Q: The target is a DUF302 domain-containing protein from Mycosphaerellales, possibly one domain of a longer chain, with this sequence: MALEQYTTLATRSVVHRTIELPVDWLDFCTHLQDRLGRYNEKTLTAATNMLEFQAAVDDMRKAEPFSIYASYDHGHLLNLVDGRPPKAKQYVIGNSVFATTMTRHDVRAAQSLPISILIWQRREGWTTIEFEVAASMISALSQGNIEAVAAAEKIDELREEVFAKIFEDVKAGRKGGNGL
The binder is a 72-residue minibinder, which starts as: MKRTFTVKFISGSSVRTRVVEVDDDGDSDLNNDAQFEAIVEYQYLNLHKEDITVIVINEDGDSFSFELPKRR

The predicted pose of the binder on its target:
């Protein structure tokens, strides 16, 4: 292996979080997509100072501070291969201002941000949300960087609050997005 | 060493106040760091879509301000 002499391997433990909610999968995904903004790399690249950075992030937002950086419909892809469309979407979500609160203390945190979240149906009438907890990933990398881990914990809590809001809206039968 | 700043978010007649901390390691631009912490608080609080004046006040009572324009 050409790179082996230049390679270091390490094993680290992270926290995997699974949330199972008794709500419809499509409704949950629709509300998530309606509440979150859409990442726009071009406006961030054009920013030349802190206020332009803030403005670029703020312009991406909808109801929540998080934006969708990417989404992948794995159910669609599997349907093209197998003809059996499982309900599975992957969302990559974050906020670049929040990411900087972590990376400014340890740039290695960047490899864990934005976070990847799988939203899928394991059983009829339920929605399963799975992801690796950002604070645990950053703690495993940044070892002893209290500020980066603390910032990640705040962002993990805020994300949990967003999932809880979506759950309540779907459970109550409310329309997604700005349908208040 | 930690330094504290008071941050006021002003929108019309509404005022929201927060306290933020920055590290003072002797080489820090404390006002720059406090401005960033104020921006983080703004994002965390998820404030409404109005023009907001932010006032940042240090431990000695000295202050600076900046504007967060209304989102499009």
């Amino acid at each position: 292996m050409a790179l082996e002499q230049y390679t270091t391997l390490a094993t680290r433990s992270v926290v995997h979080r699974t949330i199972e909610l008794p709500v419809d999968w499509l409704d949950f995904c629709t509300h998530l997509q309606d509440r979150l903004g859409r990442y726009n790399e071009k406006t961030l690249t054009a920013a030349t100072n802190m206020l332009e950075f803030q403005a670029a992030v703020d312009d991406m937002r909808k109801a929540e501070p998080f934006s969708i950086y990417a989404s992948y419909d794995h159910g669609h892809l599997l349907n093209l291969v197998d003809g059996r469309p499982p309900k599975a979407k992957q969302y990559v979500i974050g906020n670049s201002v929040f990411a900087t609160t972590m990376t400014r203390h340890d740039v290695r945190a960047a490899q864990s941000l934005p976070i990847s979240i799988l939203i899928w149906q394991r059983r009829e009438g339920w929605t399963t949300i799975e992801f690796e907890v950002a604070a645990s990933m950053i703690s495993a990398l940044s070892q002893g960087n209290i500020e980066a881990v603390a910032a990640a914990e705040k962002i993990d809590e805020l994300r949990e609050e967003v999932f809880a809001k979506i759950f309540e809206d779907v459970k109550a039968g409310r329309k997604g997005g700005n349908g208040l | 060493m930690k330094r504290t700043f008071t941050v006021k978010f002003i929108s019309g007649s509404s005022v929201r106040t927060r306290v933020v901390e920055v590290d003072d390691d002797g080489d820090s631009d404390l006002n720059n760091d406090a401005q960033f912490e104020a921006i983080v608080e703004y994002q965390y609080l998820n404030l409404h879509k109005e023009d907001i004046t932010v006032i940042v006040i240090n431990e000695d009572g000295d202050s600076f301000s900046f504007e967060l324009p209304k989102r499009r």
Where do the two meet?

A: Mostly along the binder's helix 1. Its F36 reaches the target's M50, V97, T100, T101 and R104, I39 lies against M50, Q54 and V97, and D33 and E37 form salt bridges with R104. Y42 and Q43 continue toward the target's D58, R61 and N95. At the edges, the binder's K2 pairs with E147, its strand 4 touches L51 and Q54, and its C-terminal arginines sit near D58 and D59. The site is thus a greasy patch with charged and polar groups around it. The structures are computed models, and whether each change strengthens, weakens or preserves binding is also a computed judgement, not a measurement.

Q: Start with N46L/R71K. In the binder's loop, N46 hydrogen-bonds to the target's R61 and the backbone of A63. R71, near the C-terminus, lies against D58 and R61 and hydrogen-bonds to the backbone of K62. Does the pair disrupt the association?

A: No, association is predicted to be about unaffected, and the parent stays as it is. L46 keeps only a slight contact with R61. K71 rests on D58 and D59 and bonds to the backbone of R61. Probably the positive charge kept at 71, beside two acids, helps offset what N46 gives up.

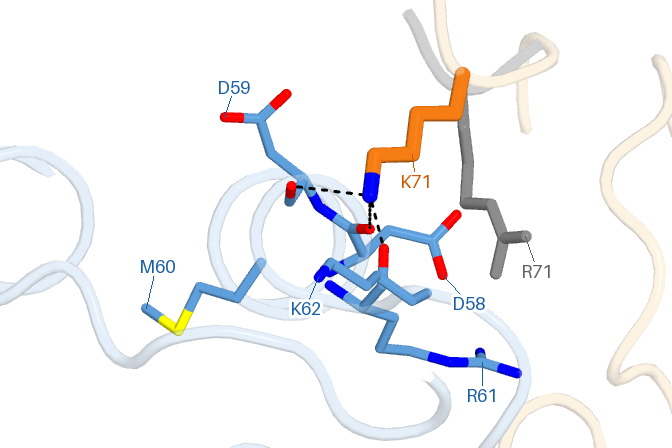
Close-up of R71K, with the old side chain gray, the new one orange and the target's residues, including D58, D59 and R61, blue. Each close-up shows one of several predicted models, with close polar atoms joined by dashes; some don't hold up in repeat predictions, and the text doesn't count them.

Q: Next is Y42K, on helix 1. Y42 lies against the target's Q54 and hydrogen-bonds to D58. Is this variant likely to gain or lose affinity?

A: Likely to lose affinity, and by a large margin in the prediction. The parent is kept. The model no longer places the binder reliably, so there are no new contacts to read. Lysine could in principle pair with D58, but it lacks the aromatic ring, which is probably what is missed.

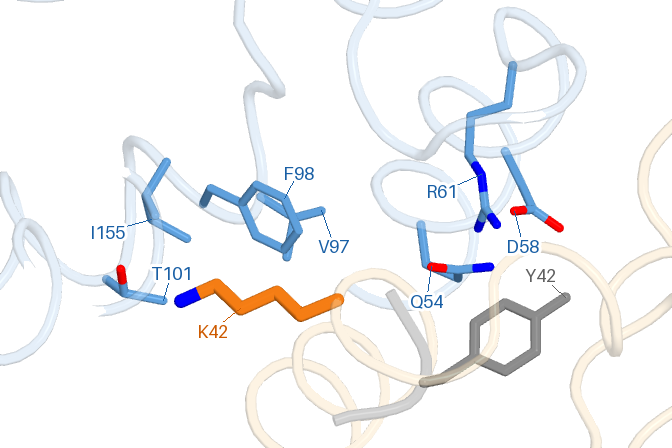
Close-up of Y42K laid onto the earlier design's pose, near the target's Q54, D58 and R61.

Q: Following F36E/N46W, how does the binder compare with the parent? F36 covers the target's M50, V97, T100, T101 and R104, while N46 bonds to R61 and the backbone of A63.

A: It is predicted to bind far worse, so the parent stands. Again the model settles on no dependable placement. A charged glutamate is a poor match for M50 and V97, which may explain much of the loss, but the pair doesn't show how much W46 contributes.

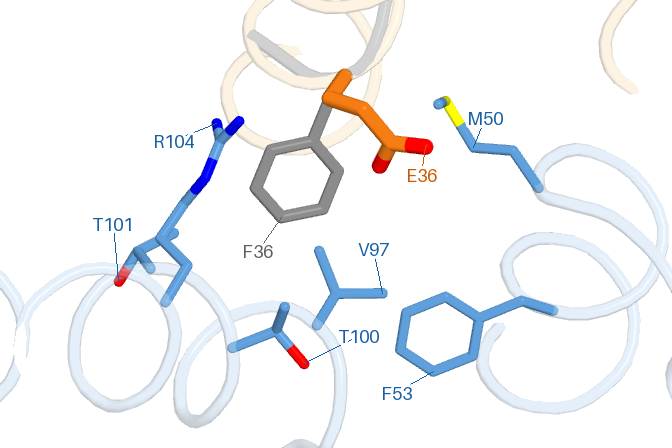
Close-up of F36E laid onto the earlier design's pose, near the target's M50, V97, T101 and R104.

Q: Does Q35M disrupt the association? Q35, one position before F36, rests on the target's M50.

A: No, the computed association is roughly unchanged, and the parent remains. M35 touches both M50 and L51, and the binder's H48 picks up contacts with R61 and the backbone of K62. Methionine suits greasy neighbors, yet these extra contacts bring no clear predicted benefit.

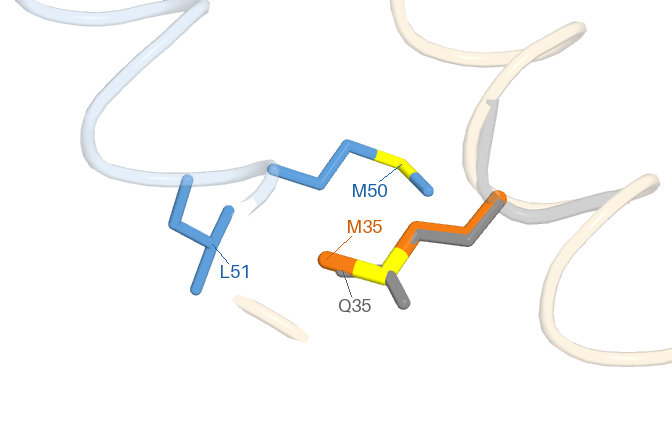
Close-up of Q35M beside the target's M50 and L51.

Q: Consider R72N, at the binder's last residue. R72 forms a salt bridge with the target's D59. Is affinity likely to rise or fall?

A: Likely neither; affinity is expected to hold, and the parent doesn't change. N72 has only a marginal contact with R61, but the neighboring R71 now forms the salt bridge with D59. That replacement probably explains why losing one positive charge costs so little.

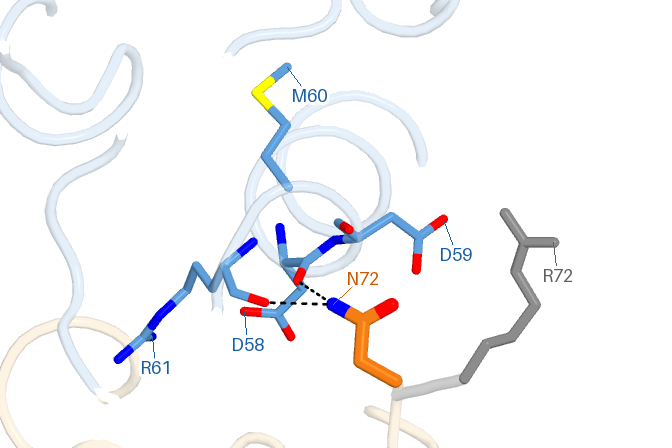
Close-up of R72N near the target's D58, D59 and R61.

Q: How does Y44I/L68I compare with the parent? Y44, late in helix 1, touches the target's L158, and L68, on strand 4, touches Q54.

A: It is predicted to bind better, and becomes the new parent. I44 keeps L158 and adds F98, while I68 keeps the same contact with Q54. The added greasy contact at 44 is a plausible source of the gain, but the two substitutions were never separated.

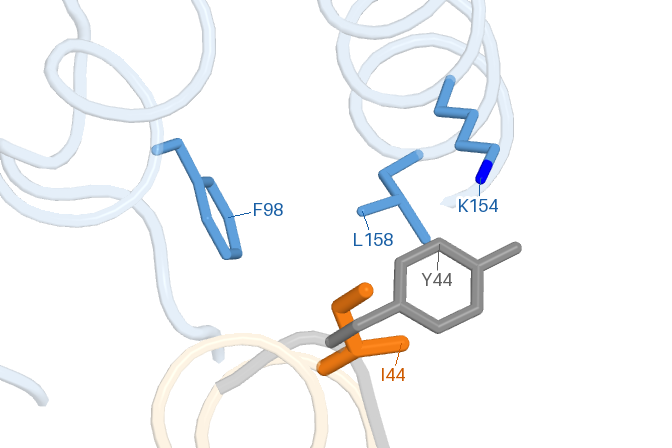
Close-up of Y44I near the target's F98, K154 and L158.

Q: Does N32A/I44L disrupt the association? N32, at the start of helix 1, only grazes the target's M50, and I44 now touches F98 and L158.

A: Yes, binding is predicted to weaken, so I44 and N32 are retained. A32 grazes M50 much as before. L44 keeps F98 but exchanges L158 for K154. Trading a greasy neighbor for a charged one may be the cost, though N32A can't be ruled out as a contributor.

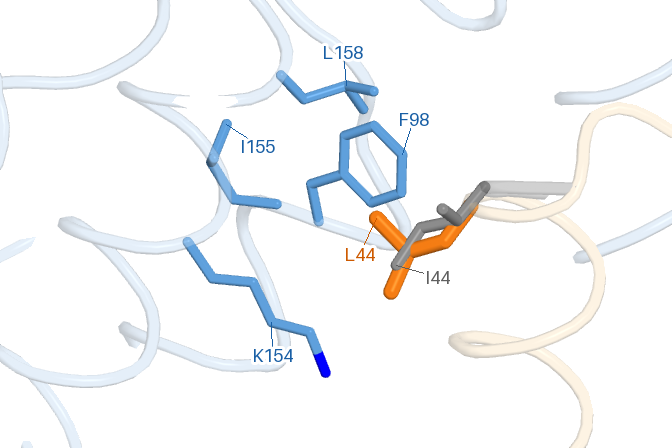
Close-up of I44L near the target's F98, K154 and L158.

Q: Now Q43N. Q43, in helix 1, hydrogen-bonds to the target's R61 and N95 and lies against V97 and F98. Is the variant likely to gain or lose affinity?

A: Likely to gain affinity, by the prediction, and N43 is carried forward. The shorter side chain keeps N95, V97 and F98 but bonds to Q54 in place of R61. The binder's R71 also loses a contact with D59. Asparagine retains the polar amide, but the contacts don't clearly explain why it should be better.

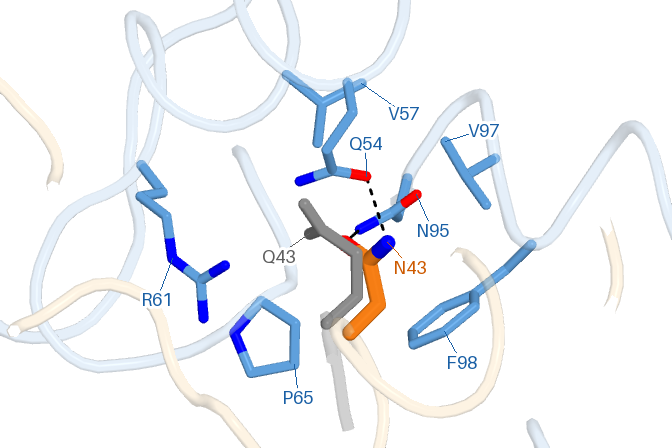
Close-up of Q43N near the target's Q54, N95, V97 and F98.

Q: Following H48K, in the loop after helix 1, how does the binder compare with the parent? H48 rests on the target's R61.

A: It is predicted to bind better, and K48 joins the parent. K48 itself has little contact with R61, as might be expected between two positive side chains. The gains lie nearby: Y42 adds a hydrogen bond to R61, and N46 touches E64 and P65. These may account for the improvement, rather than K48 directly.

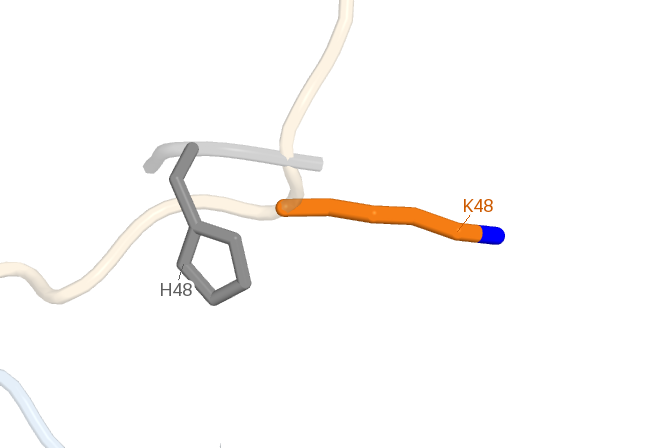
Close-up of H48K, with the old binder laid onto the new pose and no target residue close enough to be drawn.

Q: Q35M can be tried on this newer parent, where Q35 rests on the target's M50. Does it disrupt the association?

A: No, association is modelled as about the same, and the parent keeps Q35. M35 reaches M50 and L51, as it did in the earlier background. Either side chain appears to suit this spot, perhaps because both are long enough to cover M50.

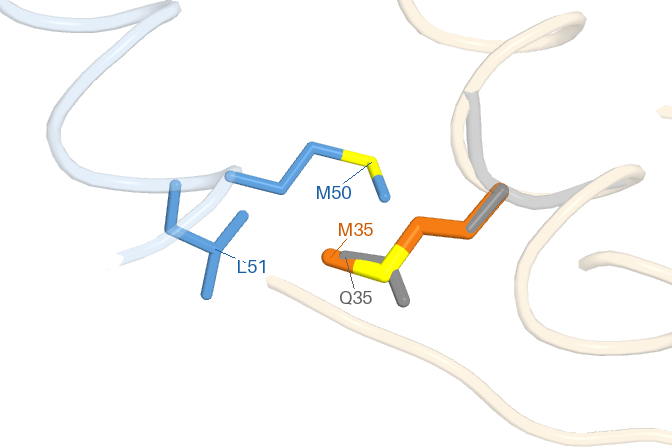
Close-up of Q35M on the newer parent, beside the target's M50 and L51.

Q: F36S replaces the phenylalanine that covers the target's M50, V97, T100, T101 and R104. Is it likely to gain or lose affinity?

A: Likely to lose affinity, with a large predicted drop, so F36 stays. S36 touches only M50. Around it, D33 loses its salt bridge with R104, Q35 its contact with M50, and I39 its contact with V97. Serine is probably too small and polar to fill the space the ring occupied.

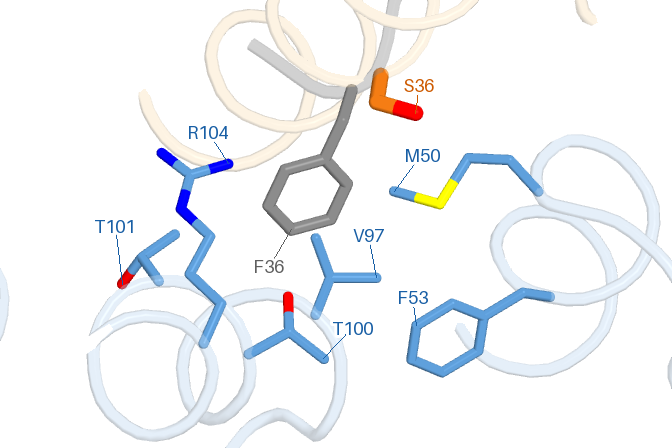
Close-up of F36S near the target's M50, V97, T101 and R104.

Q: Following L47I, how does the binder compare with the parent? At L47, in the loop, it is the binder's backbone that hydrogen-bonds to the target's R61.

A: It is expected to bind comparably, and the parent is unchanged. I47 makes the same backbone hydrogen bond. Since the side chain isn't what makes the contact, swapping one greasy residue for another would be expected to matter little.

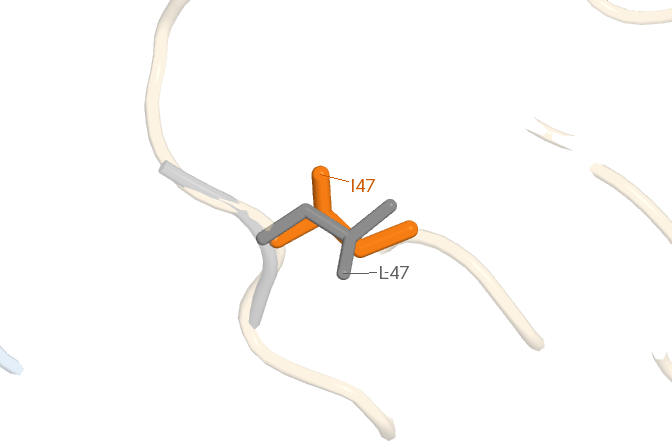
Close-up of L47I, with no target residue close enough to be drawn.

Q: Does D23F/V40A disrupt the association? D23, on strand 2, sits near the target's E147, a like charge, and V40, in helix 1, lies against T101.

A: No, the predicted association is about unaffected, and the parent remains. F23 makes no lasting contact with the target, and A40 keeps only light ones with V97, F98 and T101. I44 adds I155. Relief from the D23–E147 repulsion might offset the smaller residue at 40, but the pair can't show that.

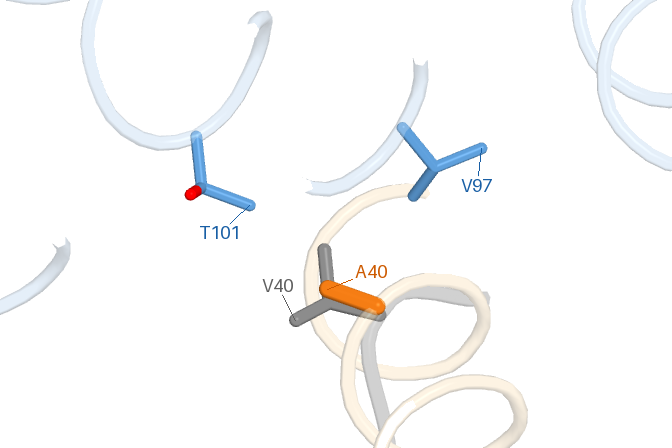
Close-up of V40A near the target's V97 and T101.

Q: What about N43E/L47T? N43 hydrogen-bonds to the target's Q54 and N95 and touches V97 and F98, and the backbone of L47 bonds to R61. Gain or loss?

A: A loss of affinity is predicted, so the parent holds. E43 keeps N95, V97 and F98 but gives up the bond to Q54 and brings a negative charge near D58. T47 keeps its backbone bond. Elsewhere Y42 loses Q54, while I68 gains it. Repulsion from D58 is a likely cause, though L47T is not excluded.

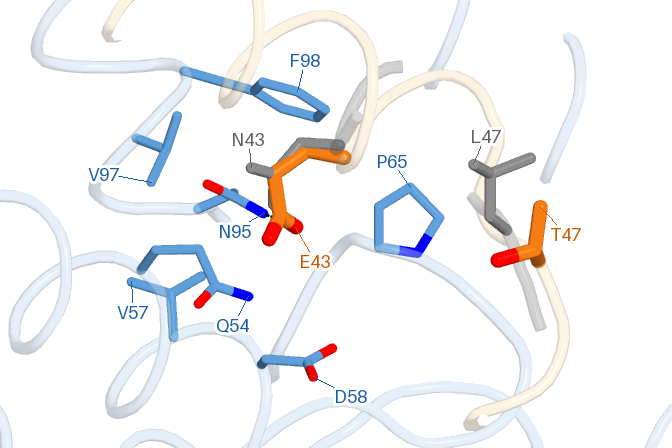
Close-up of N43E and L47T near the target's Q54, D58, N95 and F98.

Q: Following D23S/Y42Q, how does the binder compare? D23 sits near the target's E147, and Y42 touches Q54 and D58 and hydrogen-bonds to D58 and R61.

A: It is predicted to bind far worse, and the parent is kept. The modelled complex has no reliable arrangement to interpret. Glutamine is polar but lacks tyrosine's ring, so Y42Q is the likelier culprit, in line with Y42K alone; the effect of D23S remains unseparated.

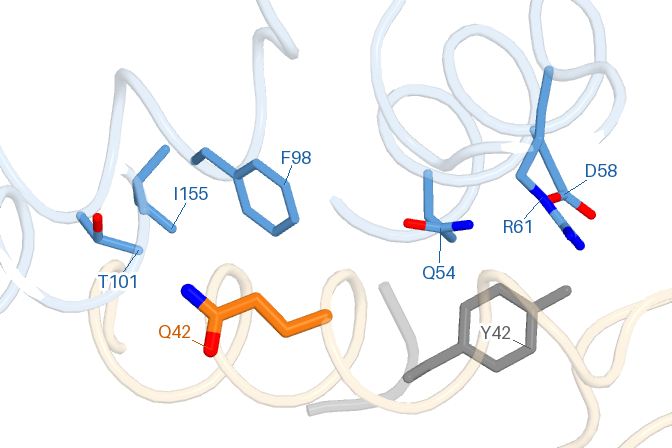
Close-up of Y42Q laid onto the earlier design's pose, near the target's Q54, D58 and R61.

Q: Does L47Y/E67S disrupt the association? The backbone of L47 bonds to the target's R61, and E67, on strand 4, only brushes L51.

A: No, association is computed to be about the same, and the parent stays. Y47 keeps the backbone bond, and S67 has no lasting contact. R71 moves onto R61 and bonds to its backbone, while Y42 loses its bond to R61 and K49 its contacts with D58. These gains and losses may roughly cancel.

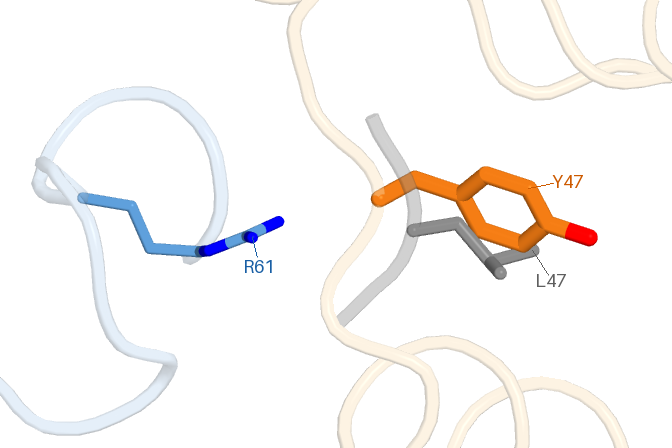
Close-up of L47Y near the target's R61.

Q: Which design is the overall best, then?

A: The parent carrying Q43N, Y44I, H48K and L68I, predicted to bind far better than the starting binder: MKRTFTVKFISGSSVRTRVVEVDDDGDSDLNNDAQFEAIVEYNILNLKKEDITVIVINEDGDSFSFEIPKRR

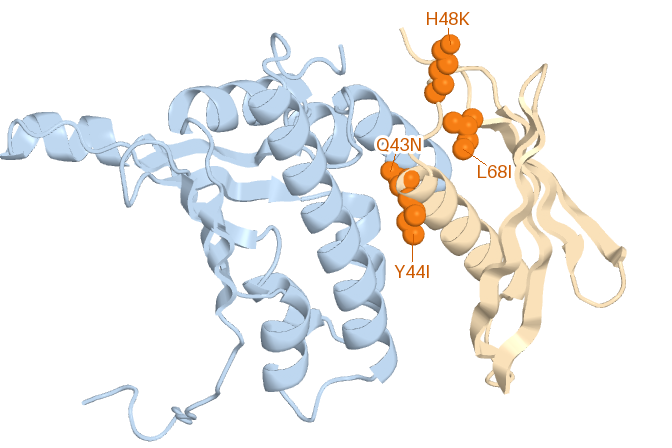
The whole final complex, with the target pale blue, the binder pale orange and the side chains that differ from the start as orange spheres.

Q: What does this target want from a binder?

A: The predictions favor a helix that sets a large aromatic residue on the patch formed by the target's M50, V97 and T101. F36 fills that role, and both glutamate, tested alongside N46W, and serine, tested alone, fare far worse. Position 42 also favors an aromatic side chain that can hydrogen-bond, near Q54, D58 and R61; lysine alone fails badly, as does glutamine paired with D23S.

Between them, position 43 favors a short, neutral amide, and an acid there, near D58, is best avoided, though glutamate was tested only with L47T. Position 44 seems to favor isoleucine against F98 and L158, but every test there came with a second substitution. Lysine is favored over histidine at 48, for reasons that seem indirect.

Other places are more forgiving. Position 35 accepts glutamine or methionine, and 47 accepts isoleucine, or tyrosine alongside E67S, because its backbone makes the contact. Near D58 and D59, a positive charge at 71 is sensible; with R71 present, R72 appears dispensable. The salt bridges from D33 and E37 to R104, and from K2 to E147, suit the charges there, but none of those binder residues was itself changed, so their worth is untested.